# An antibody Fv against a phage gp6-like head-tail connector protein

The surface covered by this antibody was mostly helical, a mix of charged and nonpolar side chains bordered by a loop carrying two glycines and a tryptophan. It belonged to a phage gp6-like head-tail connector protein from unclassified Muribaculaceae.

Target sequence: MTDLERLRQQCRIDFEDPATDSLLLSLQRQGEAFVLSRVNRTREELVEIGGGEWPEDLRLAVLVFVADHYANPEGRERPNLTLEYLVRPYQRLTV

Starting Fv: VH: QVQLVQSGAEVRKPGASTKVSCKASGYTFTNYDMHWVRQAPGQGLEWMGIILPKDGSTTYAQKLQGRVTMTRDTSTSTVYMELSSLRSEDTAVYYCARASPLQVFTSDPLDYWGQGTLVTVSS VL: QSVLTQPSSVSGTPGQRVTISCSGSSSNIGAHDVNWYQQLPGTAPKLLIYGDDERHSGVPDRFSGSKSGTSASLAISGLQSEDEADYYCAAQDDSLNAYVFGGGTKLTVL

All structures and binding effects described here were predicted by computation, and none was measured at the bench. Antibody residues are labelled VH or VL and numbered sequentially along each chain. Each mutant was compared with the parent, meaning the best design up to that point.

## The heavy chain along the target's helix and loop

VH Leu102→Ala, in CDR-H3, was predicted to bind worse. The leucine had rested against target Arg43 and Glu44 and made backbone hydrogen bonds to target Arg43 and Trp54, whereas the mutant could not be placed reliably. Alanine retains the same backbone groups, so the larger side chain may have helped hold them in position. Leucine stayed.

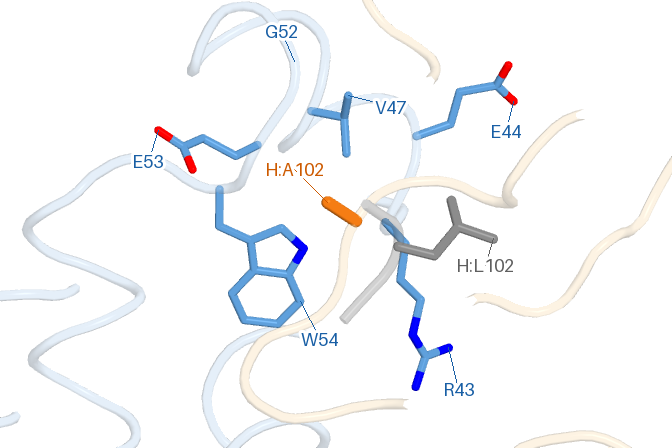
VH Leu102→Ala near target Arg43, Glu44 and Trp54, with the old side chain in gray, the new one in orange and target residues in blue. Dashes in these pictures mark polar contacts in a single prediction; only those that persist from model to model count as bonds in the text.

With VH Asn31→Tyr, in CDR-H1, the modelled interface improved. Asparagine had lain against target Gly51 and Gly52, and tyrosine kept both contacts while reaching target Glu48. Glycines leave the backbone exposed, which plausibly suited a flat ring. Elsewhere, VH Val104 gained a backbone hydrogen bond to target Gln28, although it and VH Phe105 lost contact with target Val62. This mutant became the parent.

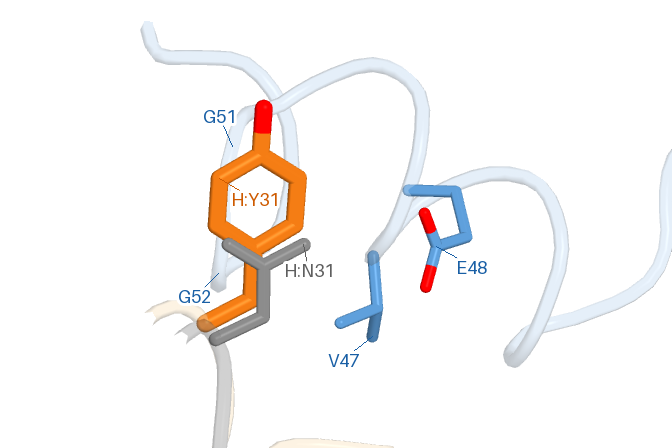
VH Asn31→Tyr beside target Glu48, Gly51 and Gly52.

## CDR-L1 and CDR-H1 at the rim

VL Gly30→Arg, in CDR-L1, performed about as well as the parent in silico. The glycine had made no consistent contact, and the arginine only grazed target Glu16, while VL Asp53 came against target Arg29. Opposite charges that meet loosely in water often contribute little, which may have been the case here. The change was not kept.

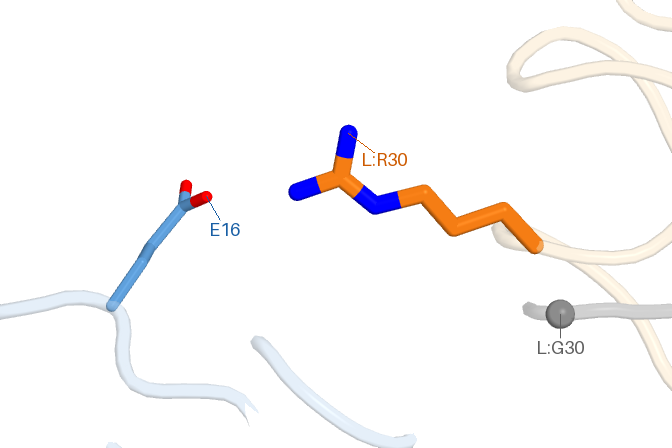
VL Gly30→Arg with target Glu16.

VH Tyr31→His underperformed in silico. Histidine still covered target Gly51 and Gly52, but it hydrogen-bonded to target Glu48 where tyrosine had packed against that residue. The new bond apparently did not make up for the smaller, more polar ring, and tyrosine was retained.

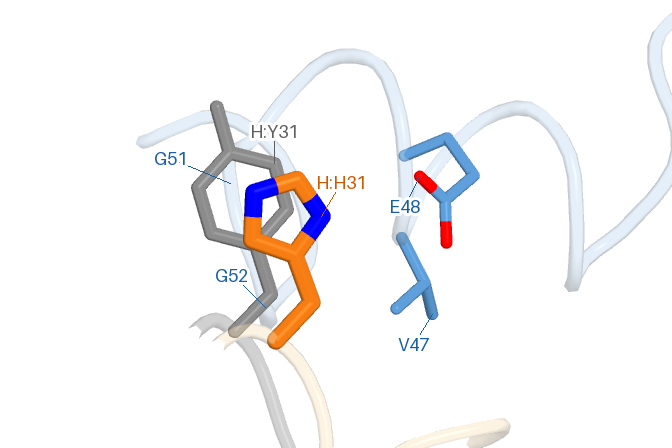
VH Tyr31→His beside target Glu48, Gly51 and Gly52.

## The CDR-H3 tip and neighbouring CDR-H1

The mutant VH Phe105→Thr was predicted to bind far worse. In the parent, this CDR-H3 ring sat among target Asp3, Arg6, Arg59 and Leu63, where the leucine and the hydrocarbon stretches of the arginines offered nonpolar surface. The mutant had no dependable binding geometry, probably because a short, polar side chain could not fill that space.

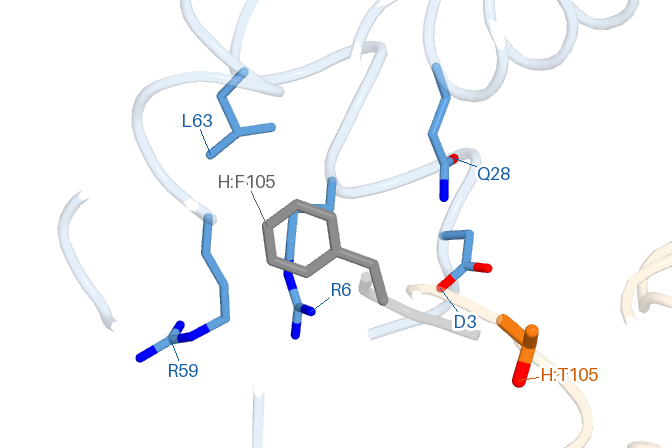
VH Phe105→Thr laid onto the parent's pose, among target Asp3, Arg6, Arg59 and Leu63.

After VH Phe105→Tyr, the modelled interface deteriorated sharply. Tyrosine added only a hydroxyl to the ring that had contacted target Arg59 and Leu63, yet no convincing complex emerged. The site may have lacked room for that group, or buried it without a suitable partner. Phenylalanine remained in the parent.

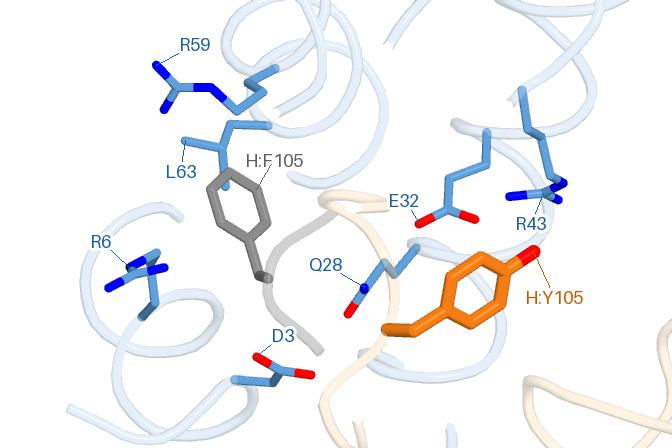
VH Phe105→Tyr laid onto the parent's pose, with target Asp3, Arg6, Gln28, Arg59 and Leu63.

VH Pro101→Glu underperformed by a wide margin in silico and was discarded. Proline had touched target Val47 and Glu53, and the mutant's placement was uncertain. Two effects could have combined: losing proline's restraint on the CDR-H3 backbone, and bringing a negative charge close to target Glu53. This mutant alone could not separate them.

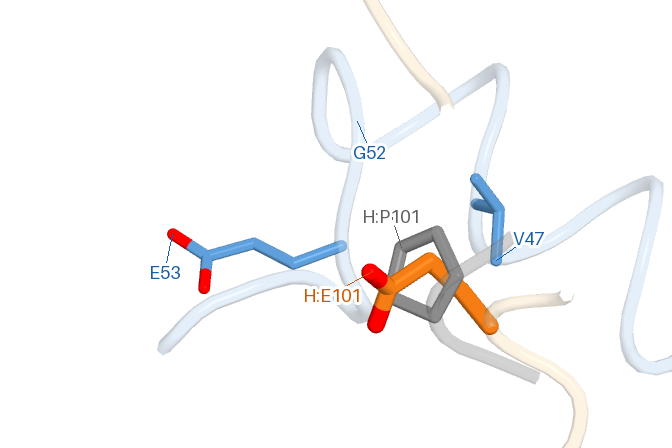
VH Pro101→Glu near target Val47, Gly52 and Glu53.

Predicted binding was also far worse for VH Val104→Asp. Valine had nestled against target Glu32, Trp54 and Arg59, with backbone hydrogen bonds to target Gln28 and Glu32. Aspartate gave no trustworthy arrangement. Although similar in size, it would presumably have had to shed water beside a tryptophan and another acid, a cost the nearby arginine seemed unable to offset. Valine stayed.

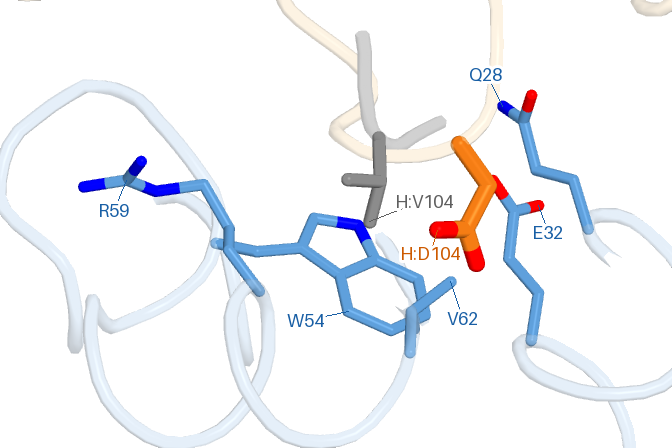
VH Val104→Asp laid onto the parent's pose, with target Gln28, Glu32, Trp54 and Arg59.

Back in CDR-H1, VH Tyr31→Thr made the modelled interface deteriorate greatly. Tyrosine had spanned target Glu48, Gly51 and Gly52, but the mutant could not be positioned with confidence. A short, branched side chain probably offered neither the reach nor the flat face of the ring.

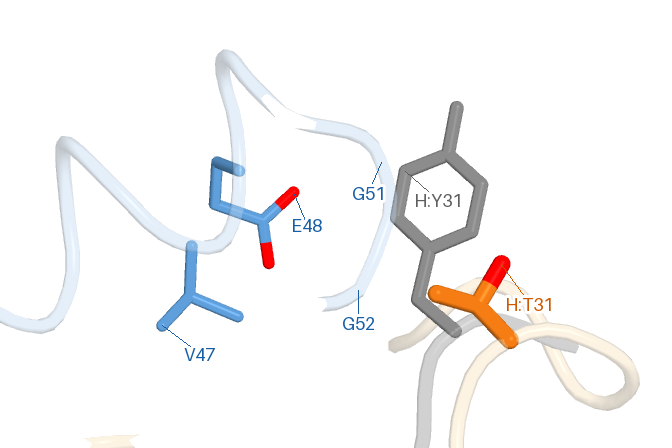
VH Tyr31→Thr beside target Glu48, Gly51 and Gly52.

VH Phe105→His severely underperformed the parent in silico. No reliable complex showed whether histidine could take over the contacts with target Asp3, Arg6, Arg59 and Leu63. Together with the threonine and tyrosine results, this suggested that the site favored a large, wholly nonpolar side chain, and that aromaticity alone was insufficient.

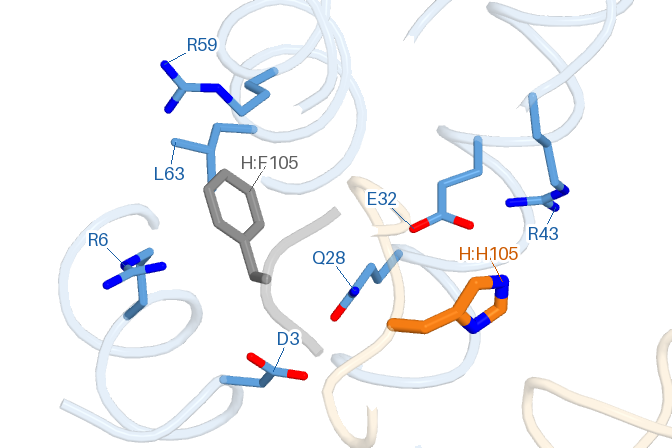
VH Phe105→His laid onto the parent's pose, among target Asp3, Arg6, Arg59 and Leu63.

With VH Tyr31→Leu, the Fv was predicted to bind much worse. The ring's contacts with target Glu48 and the glycine pair gave way to an uncertain placement, so hydrophobicity alone did not appear to serve. Tyrosine, histidine and the original asparagine all have planar groups and all lay against the glycines, which pointed to shape as the useful property. The parent kept VH Tyr31 and Phe105.

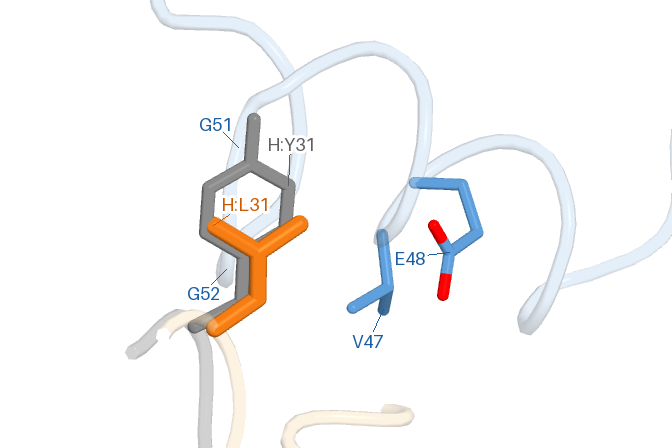
VH Tyr31→Leu beside target Glu48, Gly51 and Gly52.

One position along, VH Tyr32→Gly underperformed in silico. This tyrosine had leaned on target Val47 and Glu48 and hydrogen-bonded to the latter. Without it, the binding geometry was poorly defined. Glycine removed the whole side chain and may also have loosened CDR-H1, and the change was dropped.

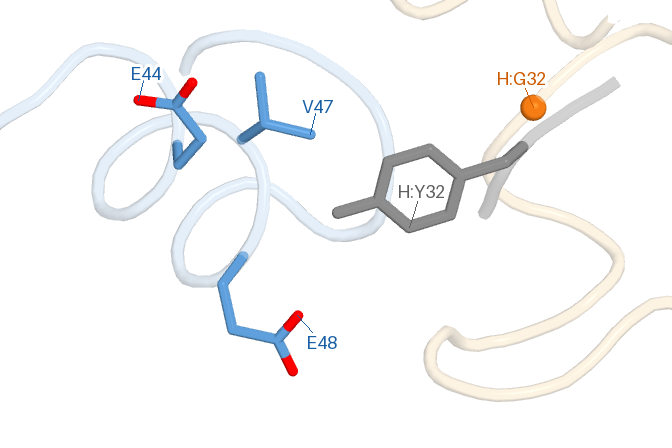
VH Tyr32→Gly near target Glu44, Val47 and Glu48.

## The helix bearing target Arg29

VH Gln103→Ile, in CDR-H3, was predicted to bind better. In the parent, glutamine only brushed target Glu32, Arg43 and Trp54, whereas isoleucine settled against target Arg29. A compact nonpolar group probably suited the arginine's hydrocarbon stem.

The surroundings shifted too, and may have contributed. VL Glu54 gained a salt bridge to target Arg29, and VH Phe105 regained contact with target Val62. Meanwhile, target Glu48 lost a hydrogen bond from VH Thr28 and its packing with VH Tyr32, and target Arg43 lost a hydrogen bond from VL Tyr50. This mutant became the parent.

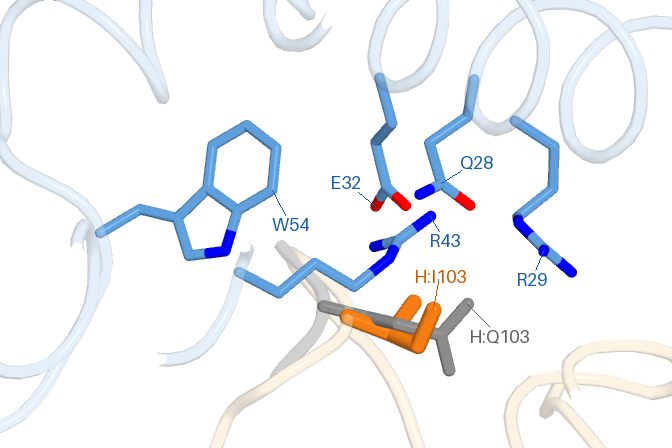
VH Gln103→Ile among target Arg29, Glu32, Arg43 and Trp54.

VL Asp33→Phe, in CDR-L1, outperformed that parent in silico. Aspartate had scarcely reached target Arg29, while phenylalanine lay across target Leu25, Gln28 and Arg29. Covering this helical face with a ring was apparently worth more than a loosely placed opposite charge.

VH Ile103 also gained packing with target Glu32, as did VH Thr106 with target Asp3. VH Phe105 lost contact with target Val62, and the salt bridge between VL Glu54 and target Arg43 disappeared. The change was carried forward into a new parent.

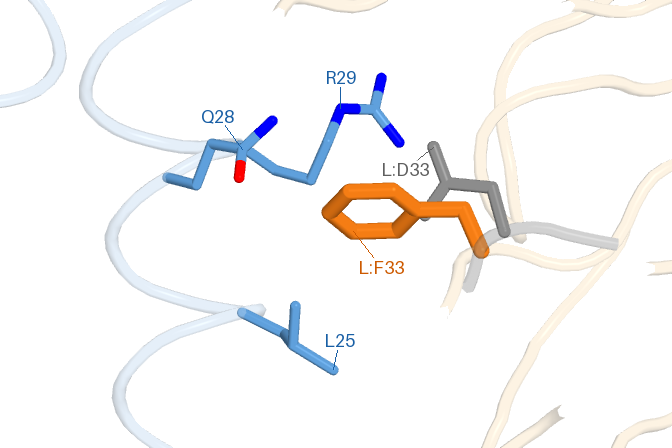
VL Asp33→Phe beside target Leu25, Gln28 and Arg29.

## The stretch from target Arg43 to Trp54

VH Pro53→Lys, in CDR-H2, left predicted binding essentially unchanged. Proline had no lasting contact, and lysine hydrogen-bonded to the backbone of target Gly52. VL Glu54 also recovered its salt bridge to target Arg43. Losses in CDR-H3 may have cancelled these gains: VH Pro101 no longer packed against target Glu53, nor VH Thr106 against target Asp3, and VH Val104 lost its backbone hydrogen bond to target Gln28. Proline stayed.

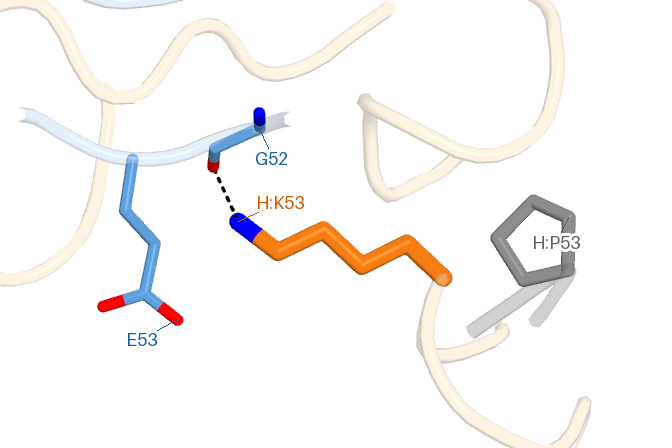
VH Pro53→Lys near target Gly52 and Glu53.

For VH Leu102→Ser, the modelled interface deteriorated severely. Serine kept leucine's packing and backbone hydrogen bond with target Arg43, but lost the contact with target Glu44 and the backbone bond to target Trp54. VH Ile103 also parted from target Arg29, although VH Thr28 regained its hydrogen bond to target Glu48. As with alanine, a small side chain seemed unable to seat this part of the loop, and leucine was retained.

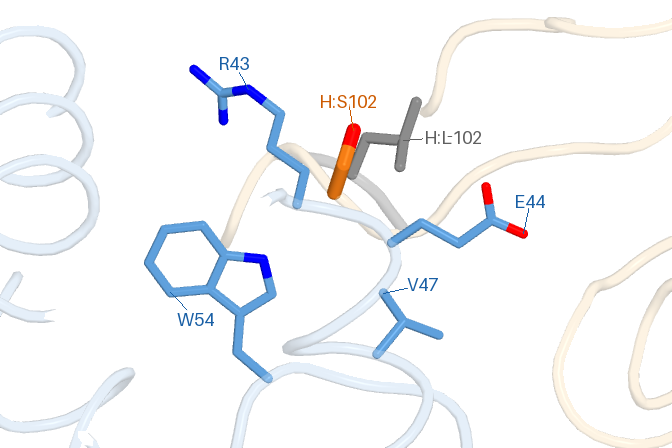
VH Leu102→Ser with target Arg43, Glu44, Val47 and Trp54.

VH Tyr32→Val was predicted to bind far worse and was not kept. Tyrosine's contact with target Val47 and hydrogen bond to target Glu48 were replaced by a glancing touch on target Gly52. VH Tyr31 also lost target Glu48, and VH Ile103 lost target Arg29 and Glu32. Renewed contacts of VH Phe105 with target Val62 and of VL Glu54 with target Arg43 did not compensate. Considered alongside glycine, valine suggested that tyrosine's reach and hydrogen bonding helped steady the wider interface.

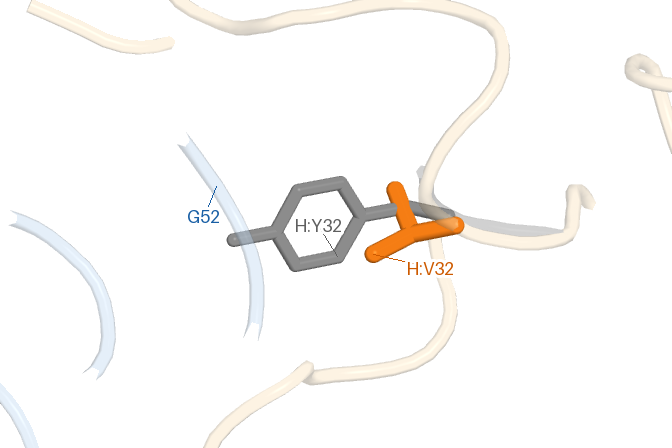
VH Tyr32→Val near target Gly52, with the parent laid onto the mutant's pose.

## The whole interface

The best design combined VH Asn31→Tyr, VH Gln103→Ile and VL Asp33→Phe. It far outperformed the starting Fv in silico, and its interface was modelled with confidence.

Final Fv: VH: QVQLVQSGAEVRKPGASTKVSCKASGYTFTYYDMHWVRQAPGQGLEWMGIILPKDGSTTYAQKLQGRVTMTRDTSTSTVYMELSSLRSEDTAVYYCARASPLIVFTSDPLDYWGQGTLVTVSS VL: QSVLTQPSSVSGTPGQRVTISCSGSSSNIGAHFVNWYQQLPGTAPKLLIYGDDERHSGVPDRFSGSKSGTSASLAISGLQSEDEADYYCAAQDDSLNAYVFGGGTKLTVL

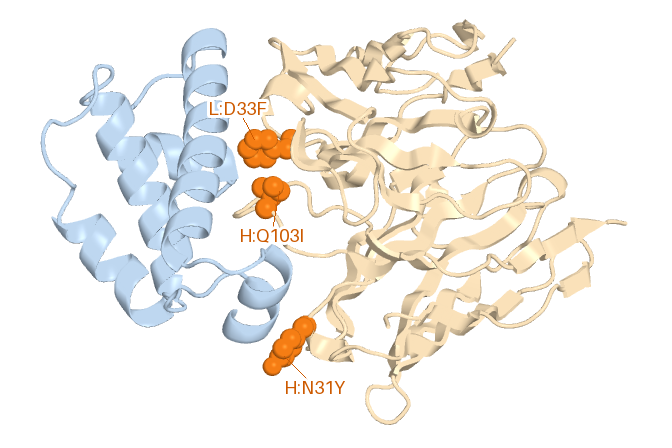
The final complex, with the target in pale blue, the Fv in pale orange and the changed side chains as orange spheres.

The predictions favored a nonpolar CDR-H3 core, held by packing and backbone hydrogen bonds. It comprised rigid VH Pro101, bulky VH Leu102, branched VH Ile103 and Val104, and the unsubstituted ring of VH Phe105. Around it they favored aromatic side chains: VH Tyr31 over the target's glycine pair, VH Tyr32 at target Val47 and Glu48, and VL Phe33 across target Leu25, Gln28 and Arg29. Acidic VL Asp53 and Glu54 paired with target Arg29, although neither was tested by a change.

The models disfavored shrinking VH Leu102, replacing either CDR-H1 tyrosine with something smaller, adding polarity at VH position 105, or placing an acid at VH position 101 or 104. New positive charges at the rim brought no clear benefit. Despite this target's many charged residues, predicted binding improved where polar side chains with limited contact gave way to aromatic or nonpolar ones that fitted its surface.